The target is the Transglycosylase SLT domain protein from an uncultured archaeon.

Target sequence: MKKLLFVIFMLCSAAAWAQDIYDNAELVTGCPAWILRGIAGTESGYNPAAVGDDGISVGMFQINERYHDERARKYGEYNPYNSEQAVLIAGYIMADNIRRLSDILDAIAAYRQGVTGVRKHGRTEWYVNKVYKYGVKKYHE

Starting minibinder sequence: DIARKKRVLRNMLDTLEDLINNGGDPKVIEIFIEAVARLIKKWGVDDPEIKERYEELVKKYLS

Here is the predicted structure of the unmutated complex.
């Protein structure tokens, strides 16, 4: 009896907390939620435990672990495998890209290439197309 | 770099612990359980703190 009531209460509380992490990150950082969904899909297939480049690219957003301390100082401490935290870091990175490049598609490409890489070589269209595919097209399917 | 690899594992274990303690999605918990075991083996990490913590968390989840 008590365990069933506790489970029902916890399920109701969990449902109240089932807020879209991408929408929250947009409110906090200004980066559009569809871009963050697209990056998550493109970078990891929505896998919060993803580890690439022998531990350099980490979590659902494949954040570069080498810059962890710098980003923690700028945006606050975070665990890149906690997707509620990692999406905020990805959002802050994207907000900076948008400010620095002014073109939203260039800013998206800069998540992979860096701002310097986009300025020197132009944006990589396949990456932008894949972000759009996951963030808009696949999301609505 | 072994220090980076240990940091990766500790951060994944922090997330695994939070998920287990807060009633997280079992599918996500099991993804982290598999990923940590795989990386410990792949990287040859011989750190008793990391290995013992992993085993304790898995035991807690299965209990």
């Amino acid at each position: 009896m008590k365990k069933l009531l506790f489970v029902i209460f916890m399920l109701c509380s969990a449902a109240a907390w089932a807020q879209d992490i991408y929408d929250n990150a947009e409110l906090v950082t200004g980066c559009p939620a569809w871009i963050l969904r697209g990056i998550a899909g493109t970078e990891s297939g929505y896998n919060p435990a993803a580890v690439g480049d022998d531990g350099i690219s980490v979590g659902m957003f494949q954040i570069n672990e080498r810059y962890h301390d710098e980003r923690a100082r700028k945006y606050g401490e975070y665990n890149p495998y906690n997707s509620e935290q990692a999406v905020l870091i990805a959002g802050y990175i994207m907000a900076d890209n948008i400010r620095r490049l002014s073109d939203i598609l260039d800013a998206i490409a800069a998540y992979r290439q860096g701002v310097t890489g986009v300025r020197k070589h132009g944006r990589t269209e396949w990456y932008v197309n894949k972000v759009y595919k996951y963030g808009v097209k696949k999301y609505h399917e | 770099d072994i220090a980076r690899k240990k940091r990766v594992l500790r951060n994944m274990l922090d997330t695994l612990e939070d998920l287990i303690n807060n009633g997280g999605d079992p599918k996500v918990i099991e993804i982290f359980i598999e990923a940590v075991a795989r990386l410990i083996k792949k990287w040859g990490v011989d750190d008793p703190e990391i290995k013992e913590r992993y085993e304790e968390l898995v035991k807690k989840y299965l209990s």

All structures and binding changes here come from computer predictions for each variant, and none has been measured.

## Mutant 1: R4N

Problem: With the starting binder as the reference, is the target predicted to be bound less tightly after the replacement R4N?

Solution: Yes, less tightly. On the binder's first helix, R4 hydrogen-bonds to the backbone of target D54 and rests against target I56 and E65. The shorter asparagine manages only a hydrogen bond to the target's G55 backbone. The binder also loses its K5 salt bridge and W43 hydrogen bond to D54, and its R7 salt bridge to E65, suggesting that R4 steadies its neighbours. The reference stays.

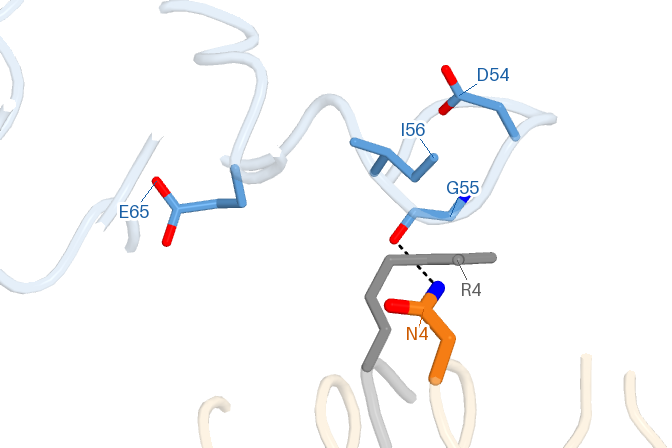
R4N near target D54, G55, I56 and E65, with the old side chain gray, the new one orange and target residues blue. Only one of the repeated predictions is pictured each time, with dashes for its possible hydrogen bonds; a bond that most other predictions lack is treated as absent in the text.

## Mutant 2: I31L

Problem: Could I31L be a favourable change for binding the target?

Solution: Yes, it is predicted to be favourable. On the second helix, I31 only grazes target N47 and A49. Leucine grazes these and target P48 too. It may suit the helix better, but such faint contacts do not explain the gain. This mutant becomes the reference.

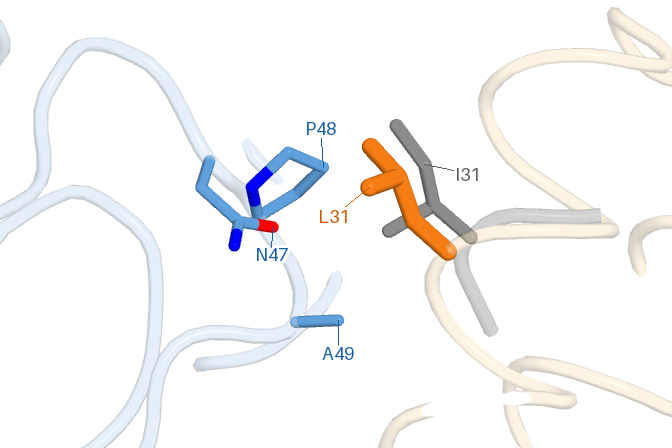
I31L beside target N47, P48 and A49.

## Mutant 3: A35I

Problem: Is predicted binding enhanced by A35I?

Solution: No, it is diminished. A35, on the second helix, hardly reaches target A49. Isoleucine packs against it, and binder V8 gains contact with target Y81. The added contacts do not account for the decline, though a bulky branched residue may fit awkwardly here. A35 stays.

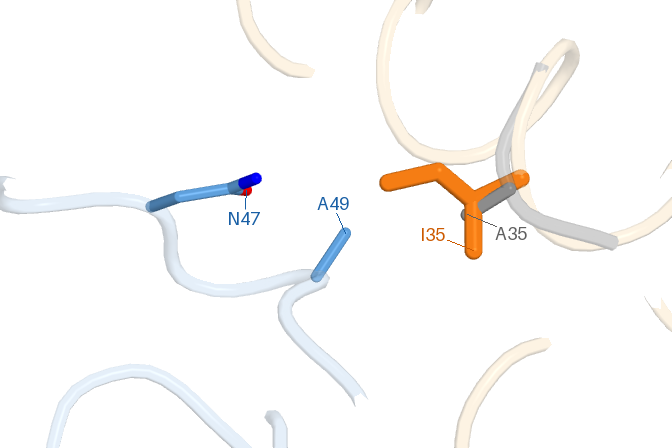
A35I beside target N47 and A49.

## Mutant 4: R7Q

Problem: What's the predicted binding verdict on R7Q?

Solution: Favourable, with stronger binding. R7, on the first helix, gives up its salt bridge with target E65, and glutamine finds no lasting partner. Meanwhile, binder V28 settles against target P48. A small shift in pose might compensate, but the contacts at position 7 offer no explanation. Q7 joins L31 in the reference.

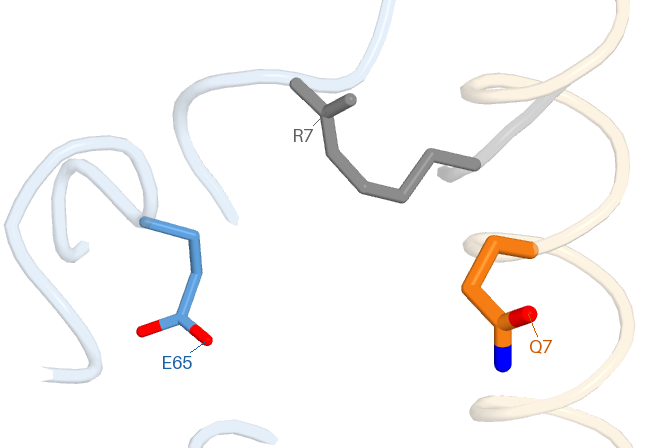
R7Q near target E65.

## Mutant 5: N11W

Problem: What happens to predicted binding when the binder carries N11W?

Solution: It probably improves. In the reference, N11 on the first helix just brushes target Y81. Tryptophan spreads over target H68, N79, P80 and Y81, with a backbone hydrogen bond to N79. Binder R4 gains packing and a salt bridge with target E65, plus a hydrogen bond to the target's G55 backbone.

These gains plausibly outweigh the lost contacts of binder V28 and L31 with target P48 and N47. W11 is carried forward.

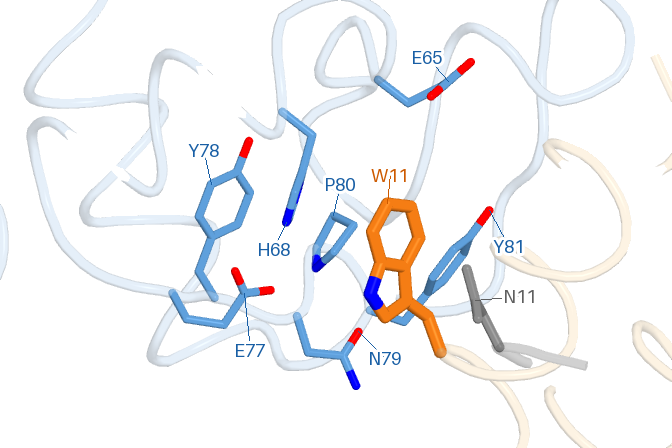
N11W among target H68, N79, P80 and Y81.

## Mutant 6: M12K

Problem: Is the target expected to be bound less tightly after M12K?

Solution: Yes, much less tightly. M12, on the first helix, nestles against target A49, V51 and Y81. With lysine, the model cannot place the binder reliably. Burying a charge on this hydrophobic patch is the likely cost. M12 stays.

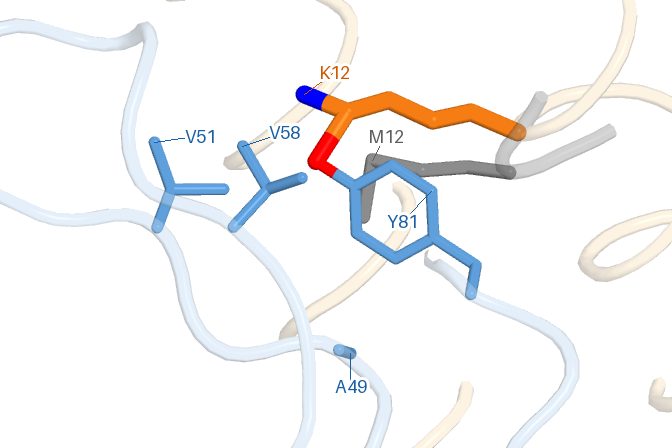
M12K near target A49, V51, V58 and Y81.

## Mutant 7: R4V

Problem: Would R4V be a favourable change?

Solution: No, it is predicted to be strongly unfavourable. The reference's R4 hydrogen-bonds to the backbone of target D54 and G55, and both packs and pairs charges with target E65. Valine is short and has no polar group to offer, which may be why no convincing complex emerges. R4 stays.

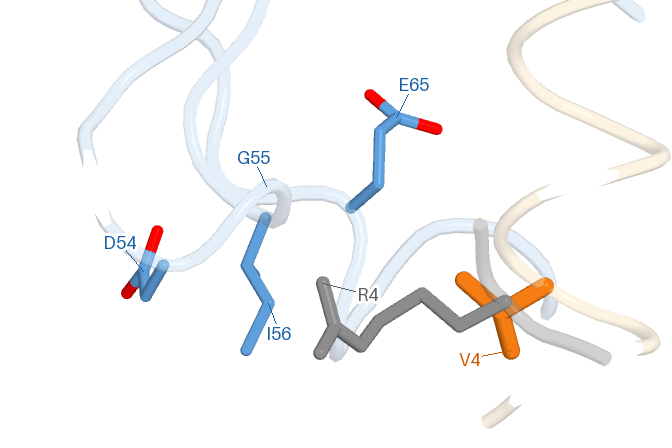
R4V near target D54, G55, I56 and E65.

## Mutant 8: K5Y

Problem: Does K5Y enhance modelled binding?

Solution: No, it diminishes it. K5, on the first helix, forms a salt bridge with target D54. Tyrosine packs against D54 and hydrogen-bonds to it, while binder R4 loses its bond to the target's G55 backbone. The aspartate seems to prefer a charged partner, and K5 is kept.

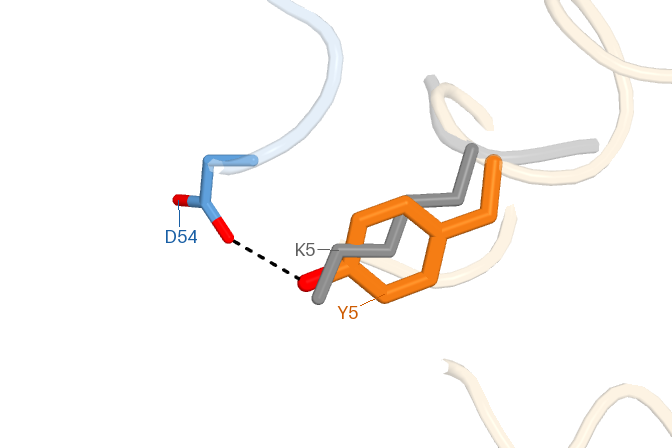
K5Y beside target D54.

## Mutant 9: R4E

Problem: What's the computed verdict on R4E?

Solution: Unfavourable, with far weaker binding. Arginine's bonds to target D54, G55 and E65 give way to an uncertain pose. Glutamate cannot donate those hydrogen bonds, and the two acidic target residues probably repel it. The reference is unchanged.

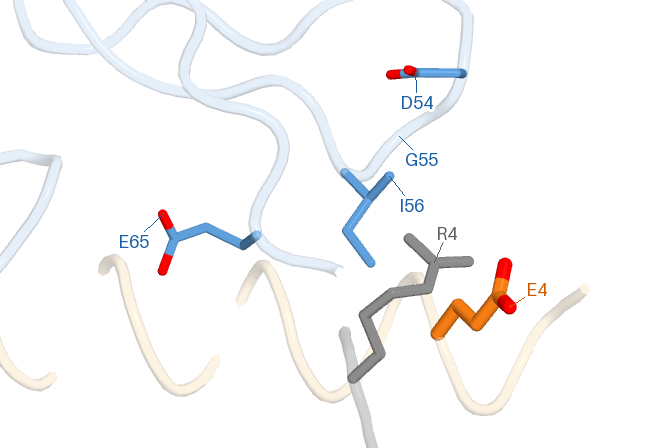
R4E near target D54, G55, I56 and E65.

## Mutant 10: L31F and L39K

Problem: What happens when the binder carries both L31F and L39K?

Solution: Predicted binding deteriorates sharply. On the second helix, L31 skims target N47, P48 and A49, while L39 lies against target V51. The mutant has no dependable pose. Lysine could be a poor partner for valine, or phenylalanine could be too bulky, but their effects cannot be separated. Neither is kept.

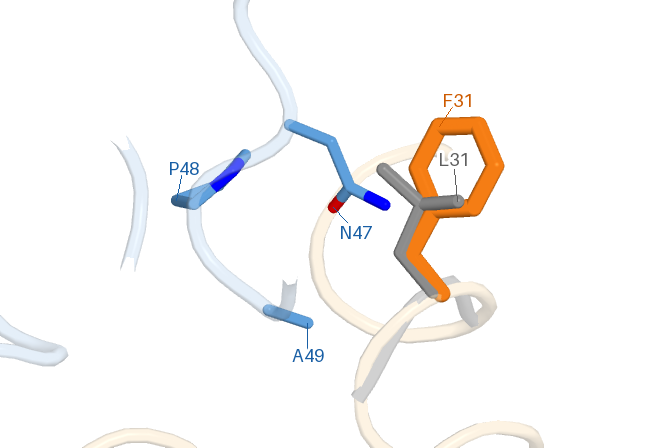
L31F near target N47, P48 and A49, with the mutant laid onto the reference's pose.

## Mutant 11: T15V and L31F

Problem: Is the target predicted to be bound less tightly after T15V with L31F?

Solution: Yes, far less tightly. T15, on the first helix, packs against target Y81 and hydrogen-bonds to its backbone and to target N79. Valine touches target Y81 and N82 but lacks the hydroxyl for those bonds. F31 presses on target N47, which leucine only skims. The lost hydrogen bonds are a plausible cause, though F31 may share the blame. Both replacements are dropped.

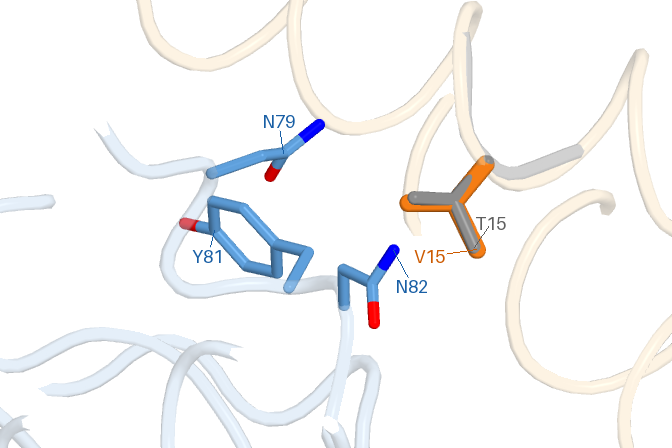
T15V beside target N79, Y81 and N82, with the old binder laid onto the new pose.

## Mutant 12: R4Y and L39K

Problem: Might R4Y together with L39K favour binding?

Solution: No, the prediction is strongly unfavourable. The pair removes the arginine that engages target D54, G55 and E65 and the leucine that covers target V51, and the binder's placement becomes unreliable. Either loss could be responsible. The reference stands.

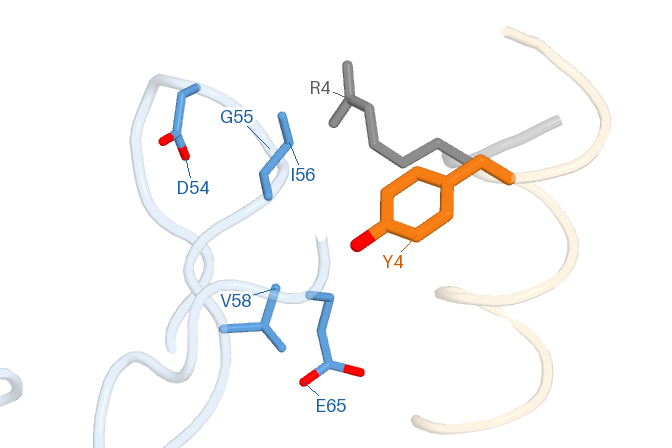
R4Y near target D54, G55, I56, V58 and E65.

## Mutant 13: Q7R and W11T

Problem: Is predicted binding enhanced by Q7R with W11T?

Solution: Yes, it is enhanced. Arginine restores the salt bridge from position 7 to target E65, and binder W43 gains packing against target D54. Of tryptophan's broad footprint, threonine keeps only target Y81. Binder R4 and T15 lose their hydrogen bonds to the backbone of target G55 and Y81, respectively, and binder V8 leaves Y81.

Evidently a large residue at 11 is not essential. Since removing R7 helped earlier, its value may depend on its neighbours, and neither replacement can take sole credit. Both enter the reference.

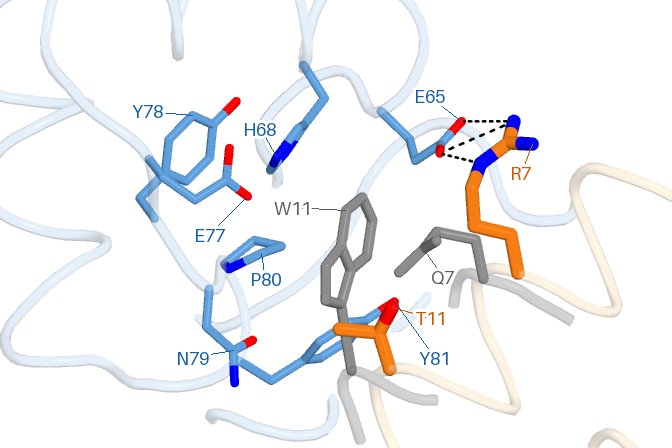
W11T and Q7R near target E65, H68, N79, P80 and Y81.

## Mutant 14: R4L and T11E

Problem: What's the modelled verdict on R4L with T11E?

Solution: Unfavourable, with much weaker binding. Leucine trades R4's contacts with target D54 and E65 for packing on target I56. E11 still touches target Y81 but brings a negative charge close to E65. The salt bridges of binder K5 and R7 vanish, as does binder V8's contact with target G55. Lost bonds and repulsion could both contribute, and neither replacement is kept.

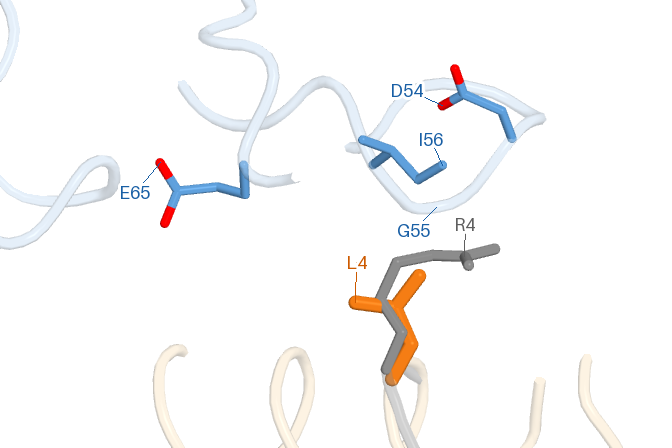
R4L near target D54, G55, I56 and E65.

## Mutant 15: T11Q

Problem: What happens to predicted binding with T11Q?

Solution: It probably deteriorates. Like threonine, glutamine packs against target Y81, and it adds a backbone hydrogen bond to target N79. Binder R4 gains a bond to the target's G55 backbone and binder R7 a salt bridge to target D69, but binder V8 loses contact with G55. That lost packing may matter, though the contacts give no clear explanation. T11 stays.

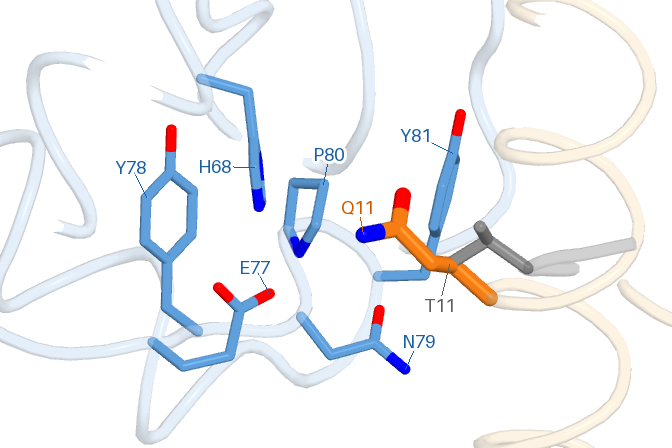
T11Q near target N79, P80 and Y81.

## Mutant 16: R4L

Problem: Is the target expected to be bound less tightly after R4L alone?

Solution: Yes, much less tightly. Leucine again rests on target I56 in place of R4's contacts with target D54 and E65. The binder's K5 and R7 salt bridges and W43 hydrogen bond to D54 all disappear. R4L therefore suffices for a large predicted loss, leaving the effect of T11E unknown. R4 stays.

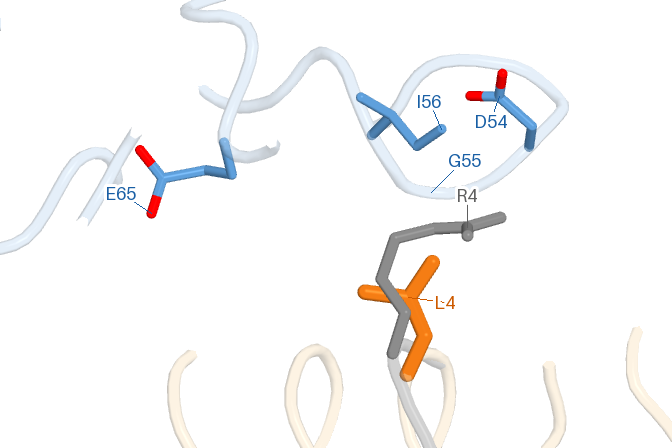
R4L alone near target D54, G55, I56 and E65.

## Mutant 17: R4N

Problem: Would R4N be favourable in the present reference?

Solution: No, it is predicted to be unfavourable. Asparagine again swaps R4's contacts with target D54 and E65 for a hydrogen bond to the target's G55 backbone. Binder K42 gains a salt bridge with target D53, which apparently cannot offset the polar bonds lost by binder K5, R7 and W43. R4 is retained.

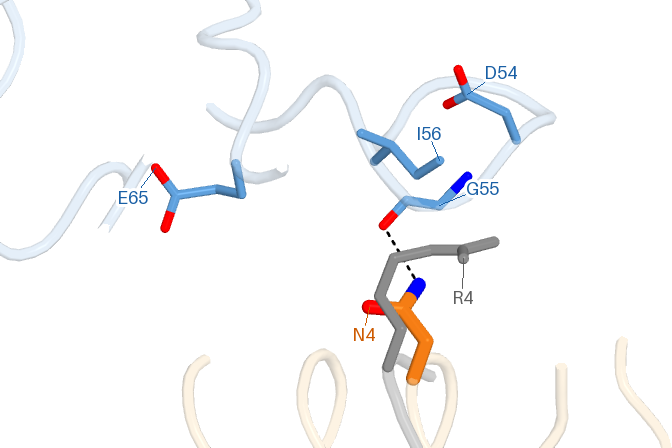
R4N in the later reference, near target D54, G55, I56 and E65.

## What the target wants

The best design is mutant 13, which differs from the start by N11T and I31L. It has a confidently modelled interface and is predicted to bind far better than the starting binder.

Final sequence: DIARKKRVLRTMLDTLEDLINNGGDPKVIELFIEAVARLIKKWGVDDPEIKERYEELVKKYLS

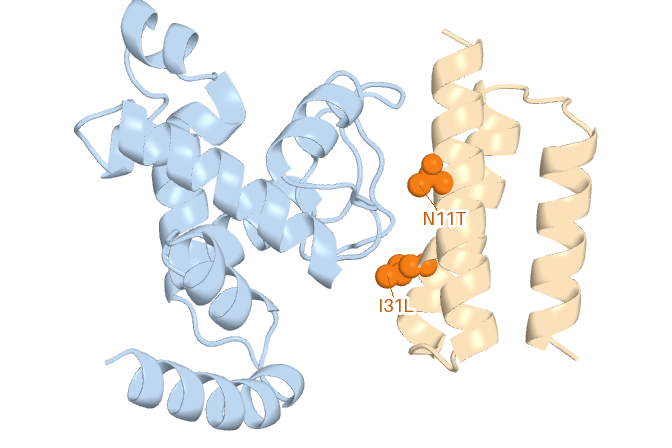
The final complex, with the target pale blue, the binder pale orange and the side chains that differ from the start as orange spheres.

The predictions favour long, positively charged side chains facing the target's acidic loop residues. Binder R4 is the clearest case, since shorter, hydrophobic and acidic replacements all fare worse. K5 is preferred over tyrosine opposite target D54, which binder W43 also hydrogen-bonds. R7 pairs with target E65, but its benefit appears to depend on context.

Binder V8, M12, F32, L39 and W43 cover the largely nonpolar surface formed by target P48, A49, V51, G55 and Y81. The predictions favour keeping this patch hydrophobic, especially at position 12, and avoiding lysine there. The evidence for L39, and for the T15 hydroxyl that bonds to target N79, comes only from double mutants.

Around this core, the predictions favour leucine over isoleucine at 31, alanine over isoleucine at 35, and threonine at 11 when paired with R7. Added bulk or extra contacts alone are no sure route to better predicted binding.